Side-chain changes in a minibinder against glycine cleavage system H protein

A tyrosine on a beta strand sits at the heart of this site on the glycine cleavage system H protein from Mycoplasmatota, offering a binder an aromatic ring, a hydroxyl and backbone groups to hydrogen-bond with.

The target sequence: MKKIDNFLIIEKNGDIYTIYPSAELQDDIGTTGFLQYQKDKKHLKKGDLVLTIEASKAVLYVRTPISGTIIEINENAIKKPDLINSHLDNENWIVKLKDVNFEEFDILEDY

The starting minibinder, 77 residues long: SEEEADADFLRRFKEYLKKNFPTPEALFEFARDLDTVIEAISKEFGISEEEAEEVFNKNMDEIQEIFREYLEELRAQ

The two are predicted to dock like this:
């Protein structure tokens, strides 16, 4: 099940929620040259900063549209930031969450 | 009002960026590290880092748009 909010795609797969950049976001910001995940924050509230992206056209502060607990960040993208621009879901993903507030997810626009 | 204070902050923040970061590279170096941005807000606006972080978080979408607009302006020159 996929939702969209503020150019981010949120996919629910069982109890795990994954946040991805939309193709429109990828085109809007250009090629990613640098990114930095927020440290010291494992439990996110809706609106919290997840990472900062520096791309050729823009600086993007990615905020989570849903509350949840971070279980994984994309370590490969830290090493190779242009993975954020990939068309492959297993390359461009941003964060995986558990213990998500389902009501916050459910009200998001269908993708 | 709080809305007037936020609008005043955003206006002054735009002016600060234009004075201090005259190239895309300089702007990116400033914007990439959140701690750097918050520290600059604290110093320029004469408020604590805690207060600066609160102002930044409250206005994050507007600040992001300010960066985007100014970057576009710099590259059009």
């Amino acid at each position: 099940m996929k939702k969209i909010d503020n150019f981010l795609i949120i996919e629910k797969n069982g109890d795990i929620y994954t946040i991805y950049p939309s193709a429109e976001l990828q085109d809007d910001i250009g090629t990613t040259g640098f990114l930095q995940y927020q440290k010291d924050k494992k439990h996110l509230k809706k609106g919290d900063l997840v990472l900062t992206i520096e791309a050729s056209k823009a600086v993007l502060y990615v905020r989570t549209p849903i509350s949840g607990t971070i279980i994984e960040i994309n370590e490969n993208a830290i090493k190779k930031p242009d993975l954020i621009n990939s068309h492959l879901d297993n390359e461009n993903w941003i964060v995986k969450l558990k213990d998500v507030n389902f009501e916050e997810f459910d009200i998001l626009e269908d993708y | 009002s709080e809305e007037e204070a936020d609008a005043d902050f955003l206006r002054r923040f735009k002016e600060y960026l234009k004075k201090n970061f005259p190239t895309p590279e300089a702007l990116f170096e400033f914007a990439r590290d959140l701690d750097t941005v918050i520290e600059a807000i604290s110093k320029e606006f004469g408020i604590s880092e805690e207060e600066a972080e609160e102002v930044f978080n409250k206005n994050m979408d507007e600040i992001q748009e300010i960066f985007r607009e100014y970057l576009e302006e710099l590259r059009a020159q």

That tyrosine is target Y61. The binder's fourth helix meets it through F56, M60, Q64 and F67, while A31 on the second helix makes a backbone hydrogen bond to it. Nearby, the target presents hydrophobic L49, V59 and L60 and charged D28, E54 and R63. Every structure and every effect on binding described here is computed, not measured. Each mutant is made from the best design so far and compared with it, and all mutations are in the binder.

1. F28->T increases predicted affinity. The phenylalanine, on helix 2, lies against target E54 and V59. Threonine keeps both contacts and adds a hydrogen bond to E54. A hydroxyl probably suits that carboxylate better than a phenyl ring does, while the methyl group still offers the valine some nonpolar surface. The mutation is kept.

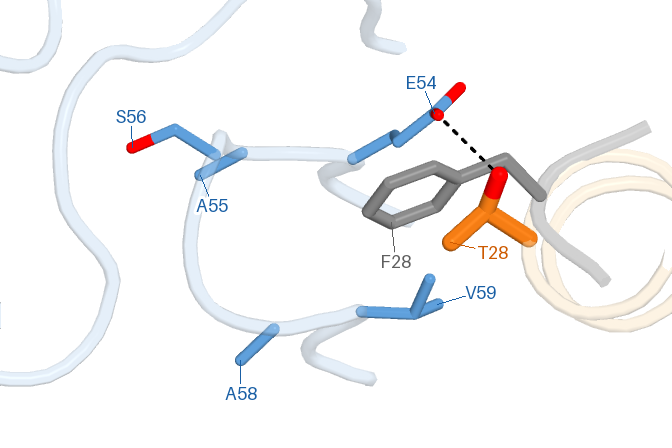
F28->T beside target E54, S56 and V59, with the old side chain gray, the new one orange and target residues blue. Dashes in these pictures mark polar contacts in a single prediction; some don't hold up in repeat predictions, and the text doesn't count them.

2. D61->P makes the modelled interaction far weaker. The aspartate on helix 4 forms a salt bridge with target R63, whereas the mutant cannot be placed reliably on the target. Proline removes the charge and also lacks the backbone NH that a helix relies on, so either could be responsible. D61 stays.

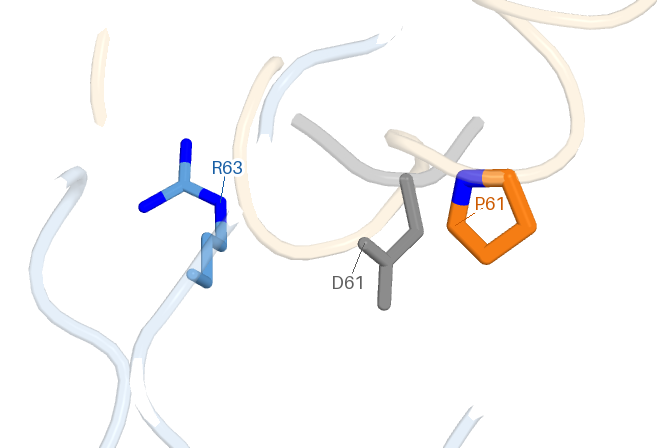
D61->P shown with target R63.

3. With L17->V, predicted affinity goes up. This position is on helix 1, and neither leucine nor valine makes lasting contact with the target. The smaller side chain might alter how the binder's helices fit together, but the interface contacts do not explain the gain. V17 is carried forward.

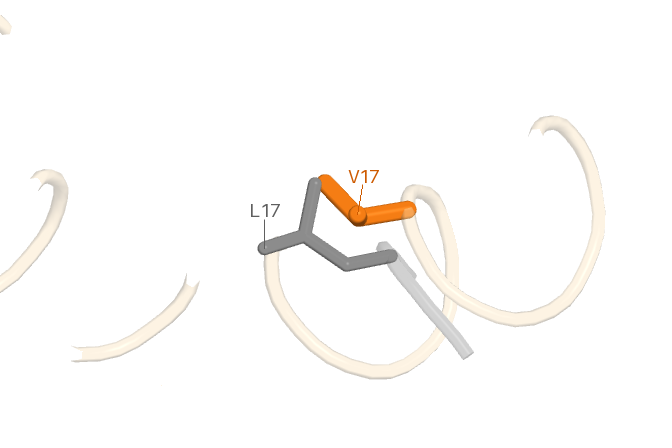
L17->V, with no target residue near enough to draw.

4. Q64->E leaves predicted affinity about the same. The glutamine on helix 4 rests against target L60 and Y61 and hydrogen-bonds to the Y61 backbone. Glutamate, nearly identical in shape, touches the same residues without the hydrogen bond, which suggests that this bond is dispensable. The design keeps Q64.

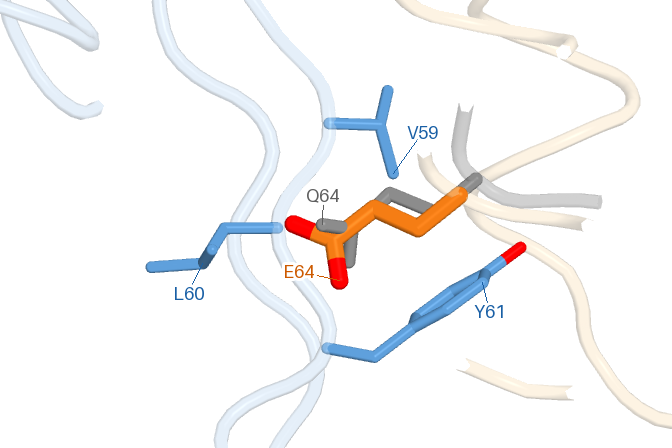
Q64->E next to target V59, L60 and Y61.

5. Q64->S weakens the modelled interaction. Serine still touches target Y61, but it loses L60 and hydrogen-bonds to the backbone of V59 in place of Y61. Since glutamate manages without the original bond, the likelier problem is that serine is too short to fill the space. It is not adopted.

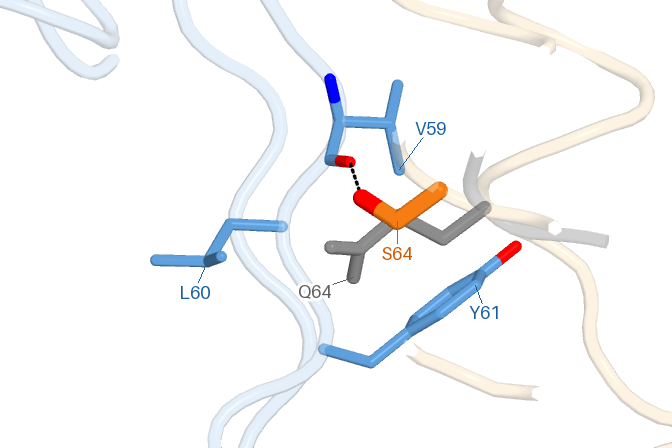
Q64->S alongside target V59, L60 and Y61.

6. After Q64->L, predicted affinity falls sharply. The glutamine's contacts with target L60 and Y61 give way to a complex too uncertain to interpret. Leucine is nonpolar and branches closer to the backbone. Taken with glutamate and serine, it suggests that this spot suits a long side chain with a polar tip. Q64 remains.

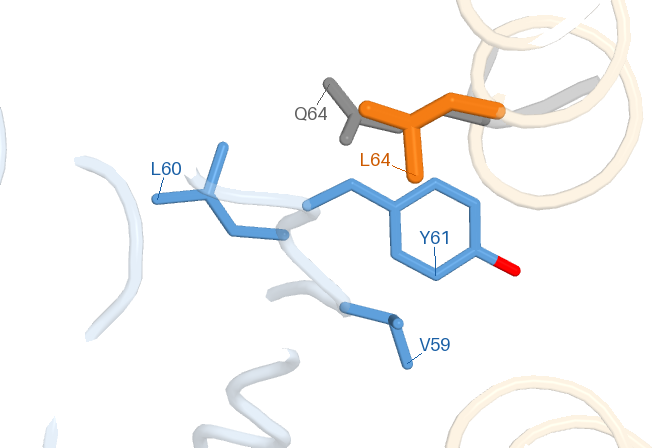
Q64->L with target V59, L60 and Y61 in view.

7. M60->H greatly decreases predicted affinity. In the best design so far, this helix 4 methionine nestles among target L49, Y61 and R63; with histidine, no dependable binding arrangement emerges. A flexible, nonpolar chain can plausibly follow that surface in a way a rigid, polar ring cannot. M60 is retained.

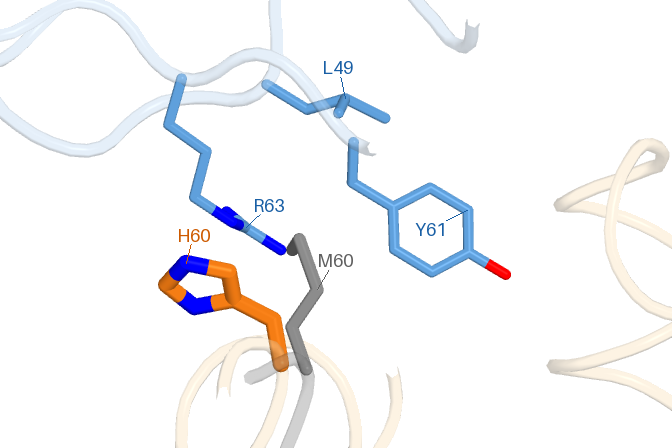
M60->H among target L49, Y61 and R63.

8. The modelled interaction gets much weaker with F56->R. The phenylalanine on helix 4 leans against target Y61, and the mutant's position on the target is uncertain. Replacing a hydrophobic ring with a charged group is probably costly in a partly buried spot. F56 stays.

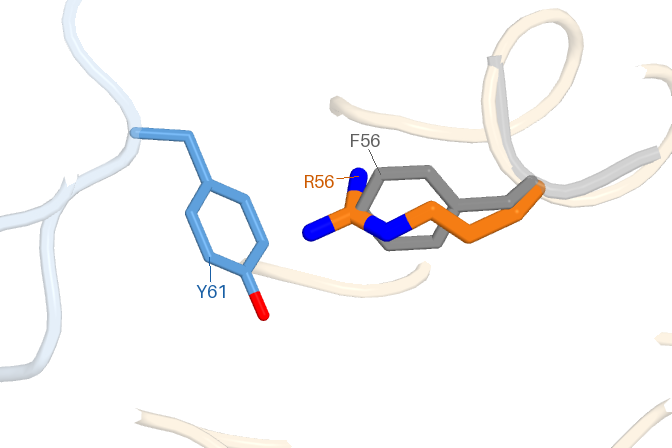
F56->R near target Y61, with the mutant laid onto the earlier design's pose.

9. E65->D strengthens the modelled interaction. The mutation shortens a helix 4 side chain by one methylene and preserves its negative charge. Neither residue consistently touches the target, so the contacts offer no reason for the result. D65 joins T28 and V17 in the best design so far.

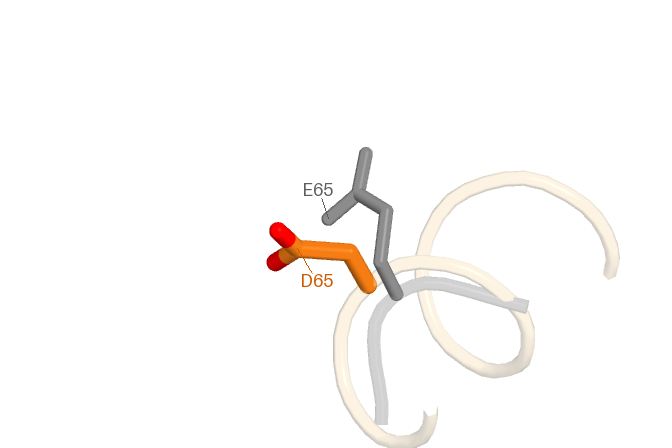
E65->D, with no target residue within drawing distance.

10. F56->W brings a large decrease in predicted affinity. Tryptophan contacts target Y61 just as phenylalanine does, so no lost partner accounts for it. The larger ring system may fit poorly between the binder's helices and the tyrosine. Being aromatic is apparently not enough, and phenylalanine is kept.

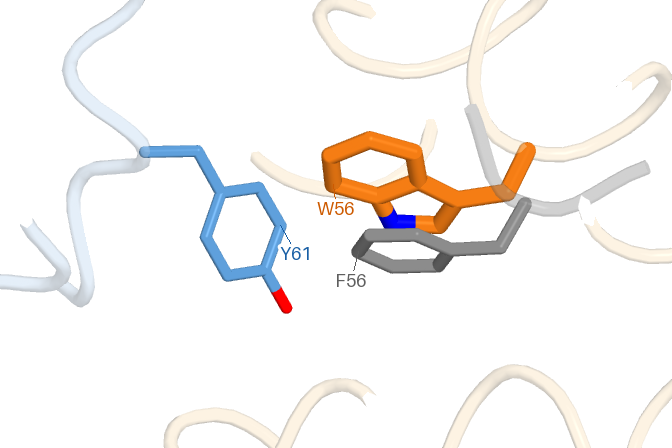
F56->W beside target Y61.

11. F56->R, now in the design carrying D65, again lowers predicted affinity steeply. The phenylalanine's contact with target Y61 is once more replaced by a complex that cannot be modelled with confidence. The same result in both backgrounds points to arginine itself as the mismatch. The mutation is dropped.

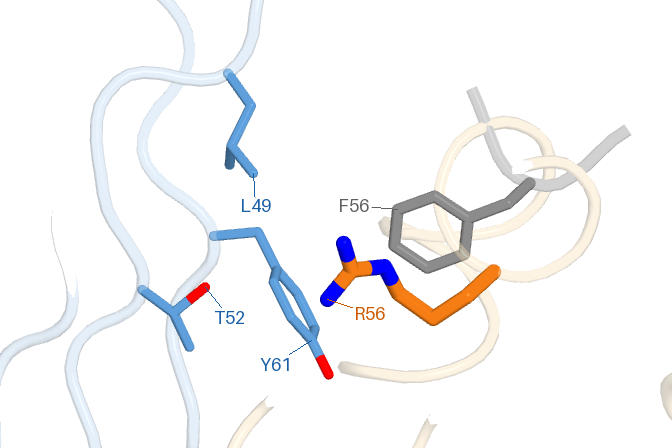
F56->R with target L49, T52 and Y61.

12. Predicted affinity increases with F67->Q. The phenylalanine on helix 4 simply lies against target Y61; glutamine maintains that contact and also hydrogen-bonds to it. The neighboring binder R68 gains a salt bridge with target D28, a hydrogen bond to its backbone and contact with target A58. The benefit may come from giving the tyrosine a polar partner, from better seating of this end of the helix, or both. Q67 is carried forward.

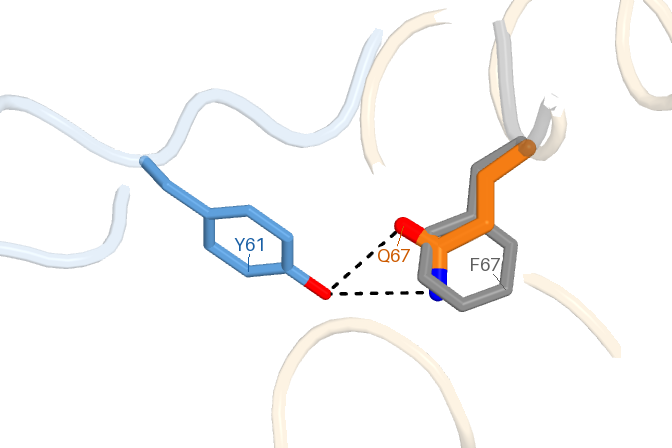
F67->Q next to target Y61.

13. R68->M makes the modelled interaction weaker. Methionine keeps this helix 4 position in touch with target A58 and adds V59, but gives up the salt bridge and backbone hydrogen bond to target D28. Binder R75 picks up a hydrogen bond to the backbone of target K57. These additions apparently cannot replace a positive charge facing the aspartate, so R68 stays.

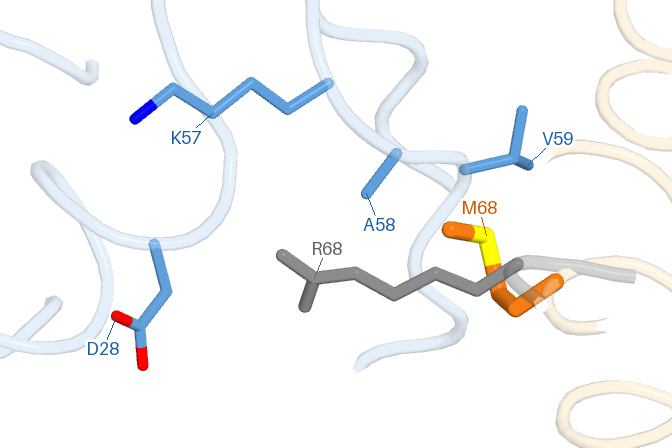
R68->M with target D28, K57, A58 and V59.

14. L34->Y raises predicted affinity. The leucine, on helix 3, touches target L49 and Y61. Tyrosine keeps L49, exchanges Y61 for target Q38 and makes a backbone hydrogen bond to target Q36, which also gains a hydrogen bond from binder D33. A ring with a polar edge seems suited to this border between a leucine and glutamines, and may help position the adjoining binder loop. Y34 is kept.

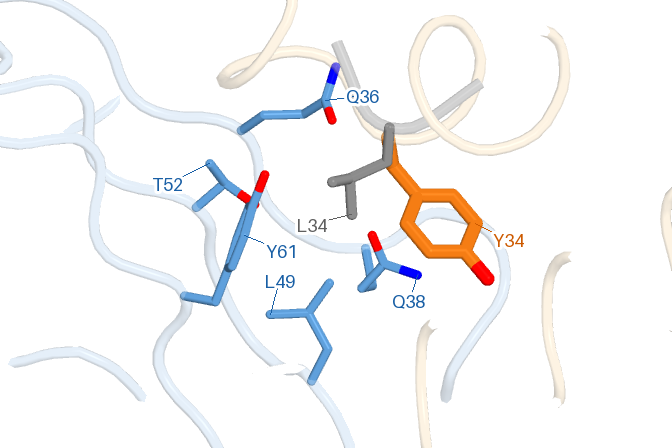
L34->Y among target Q36, Q38, L49, T52 and Y61.

15. With M60->E, the modelled interaction becomes far weaker. Glutamate retains target Y61 and R63 and forms a salt bridge with the latter, but loses L49. Elsewhere, binder N57 gains a hydrogen bond to target R63 and binder Y34 reaches target Y61. However, binder T28 leaves target V59, and binder D33 and Y34 lose their bonds to target Q36. The charge may draw the binder toward R63 at the expense of the wider fit. M60 remains.

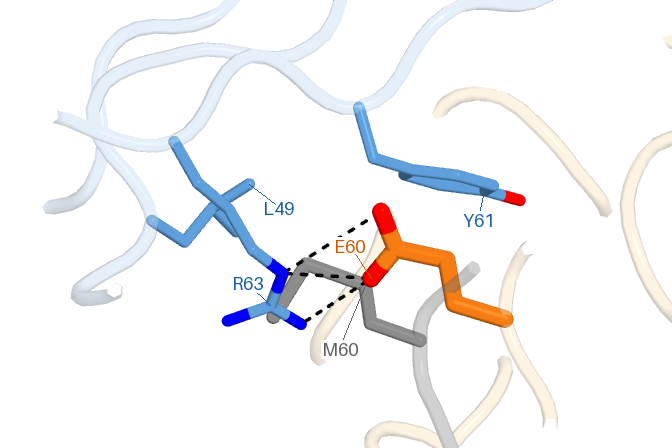
M60->E beside target L49, Y61 and R63.

16. R32->A sharply decreases predicted affinity. The arginine on helix 2 lies along target F34 and E54 and pairs its charge with E54. Alanine still touches both, but the salt bridge is gone, as is the hydrogen bond from binder D33 to target Q36. Arginine probably contributes both electrostatic attraction and support for the neighboring loop. It is retained.

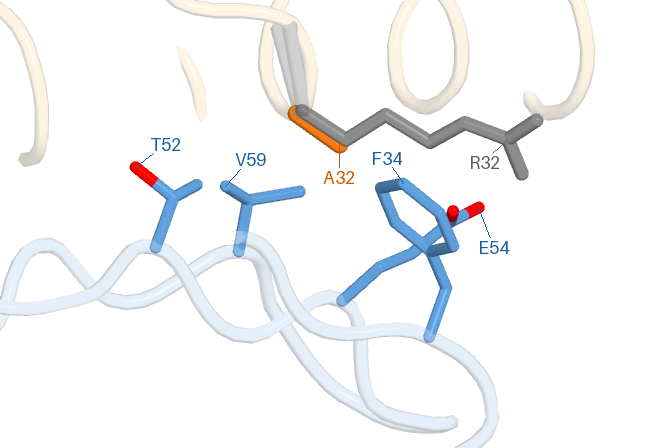
R32->A with target F34, T52, E54 and V59.

17. Y34->S gives a weaker modelled interaction. Serine hydrogen-bonds to target Q38, but the ring's packing against Q38 and L49 disappears, along with the bonds from binder positions 33 and 34 to target Q36. A small polar residue seems to lack the bulk to hold this region in place. Y34 stays.

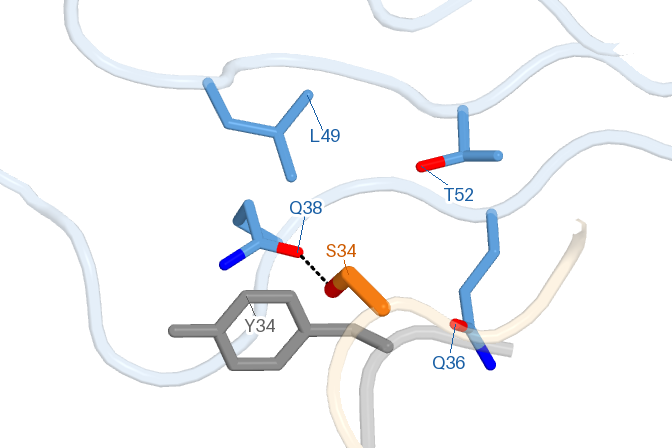
Y34->S near target Q36, Q38, L49 and T52.

18. Predicted affinity is essentially unchanged by Y34->H. Histidine reproduces the tyrosine's contacts with target Q38 and L49 and its backbone hydrogen bond to Q36. This suggests that a flat, partly polar ring matters more than the tyrosine hydroxyl in particular. With no clear gain, the design keeps tyrosine.

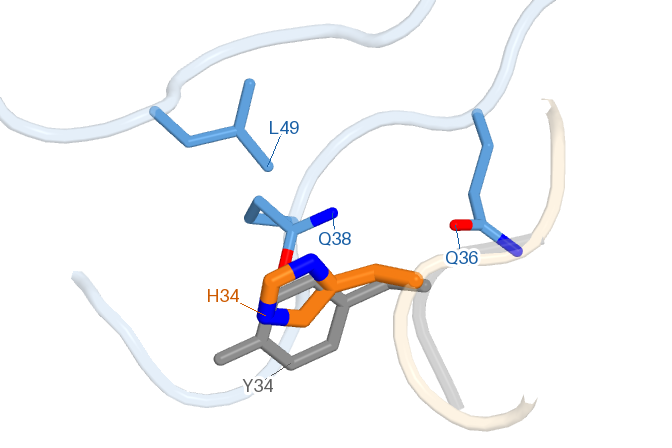
Y34->H alongside target Q36, Q38 and L49.

19. F56->Y weakens the modelled interaction greatly. Where phenylalanine sits against target Y61, tyrosine yields no trustworthy placement of the binder. The only addition is a hydroxyl, so together with arginine and tryptophan this implies a snug, nonpolar space with little tolerance for extra size or polarity. F56 is kept.

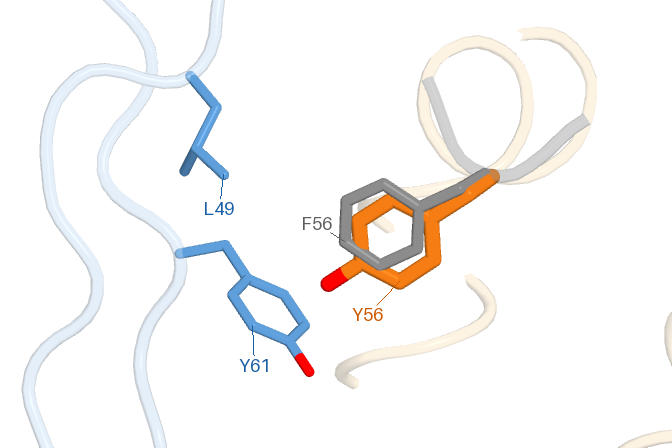
F56->Y near target L49 and Y61, with the mutant superimposed on the earlier design's pose.

The best design overall is mutant 14, which combines L17->V, F28->T, L34->Y, E65->D and F67->Q. Its predicted affinity is far higher than that of the start, and its interface is modelled with confidence.

Its sequence: SEEEADADFLRRFKEYVKKNFPTPEALTEFARDYDTVIEAISKEFGISEEEAEEVFNKNMDEIQDIQREYLEELRAQ

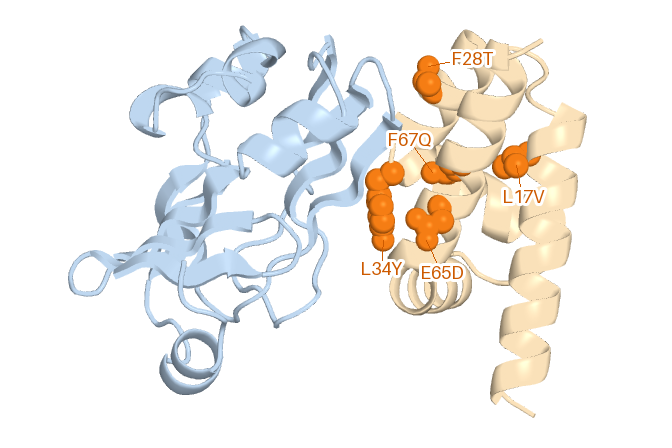
The whole final complex, with the target pale blue, the binder pale orange and side chains that differ from the start as orange spheres.

The predictions favor a binder that surrounds target Y61 with both nonpolar and polar partners. The nonpolar ones are phenylalanine at binder position 56 and methionine at 60. The polar ones are glutamine at 67 and a long side chain at 64, where glutamine and glutamate do about equally well.

Around that center, they favor matching the target's charges: binder R32 and the hydroxyl of T28 facing target E54, binder R68 facing target D28, and probably binder D61 facing target R63, although proline is the only alternative tried there. At binder position 34, tyrosine or histidine covers target L49 and Q38 while the backbone bonds to Q36. Binder V17 and D65 also help predicted affinity, for reasons the contacts do not reveal.

In the binder, the predictions disfavor larger or more polar residues at 56, histidine or glutamate at 60, serine or leucine at 64, serine at 34, proline at 61, and removal of the arginine at 32 or 68. A new hydrogen bond or salt bridge tends to strengthen the modelled interaction only when the surrounding packing survives.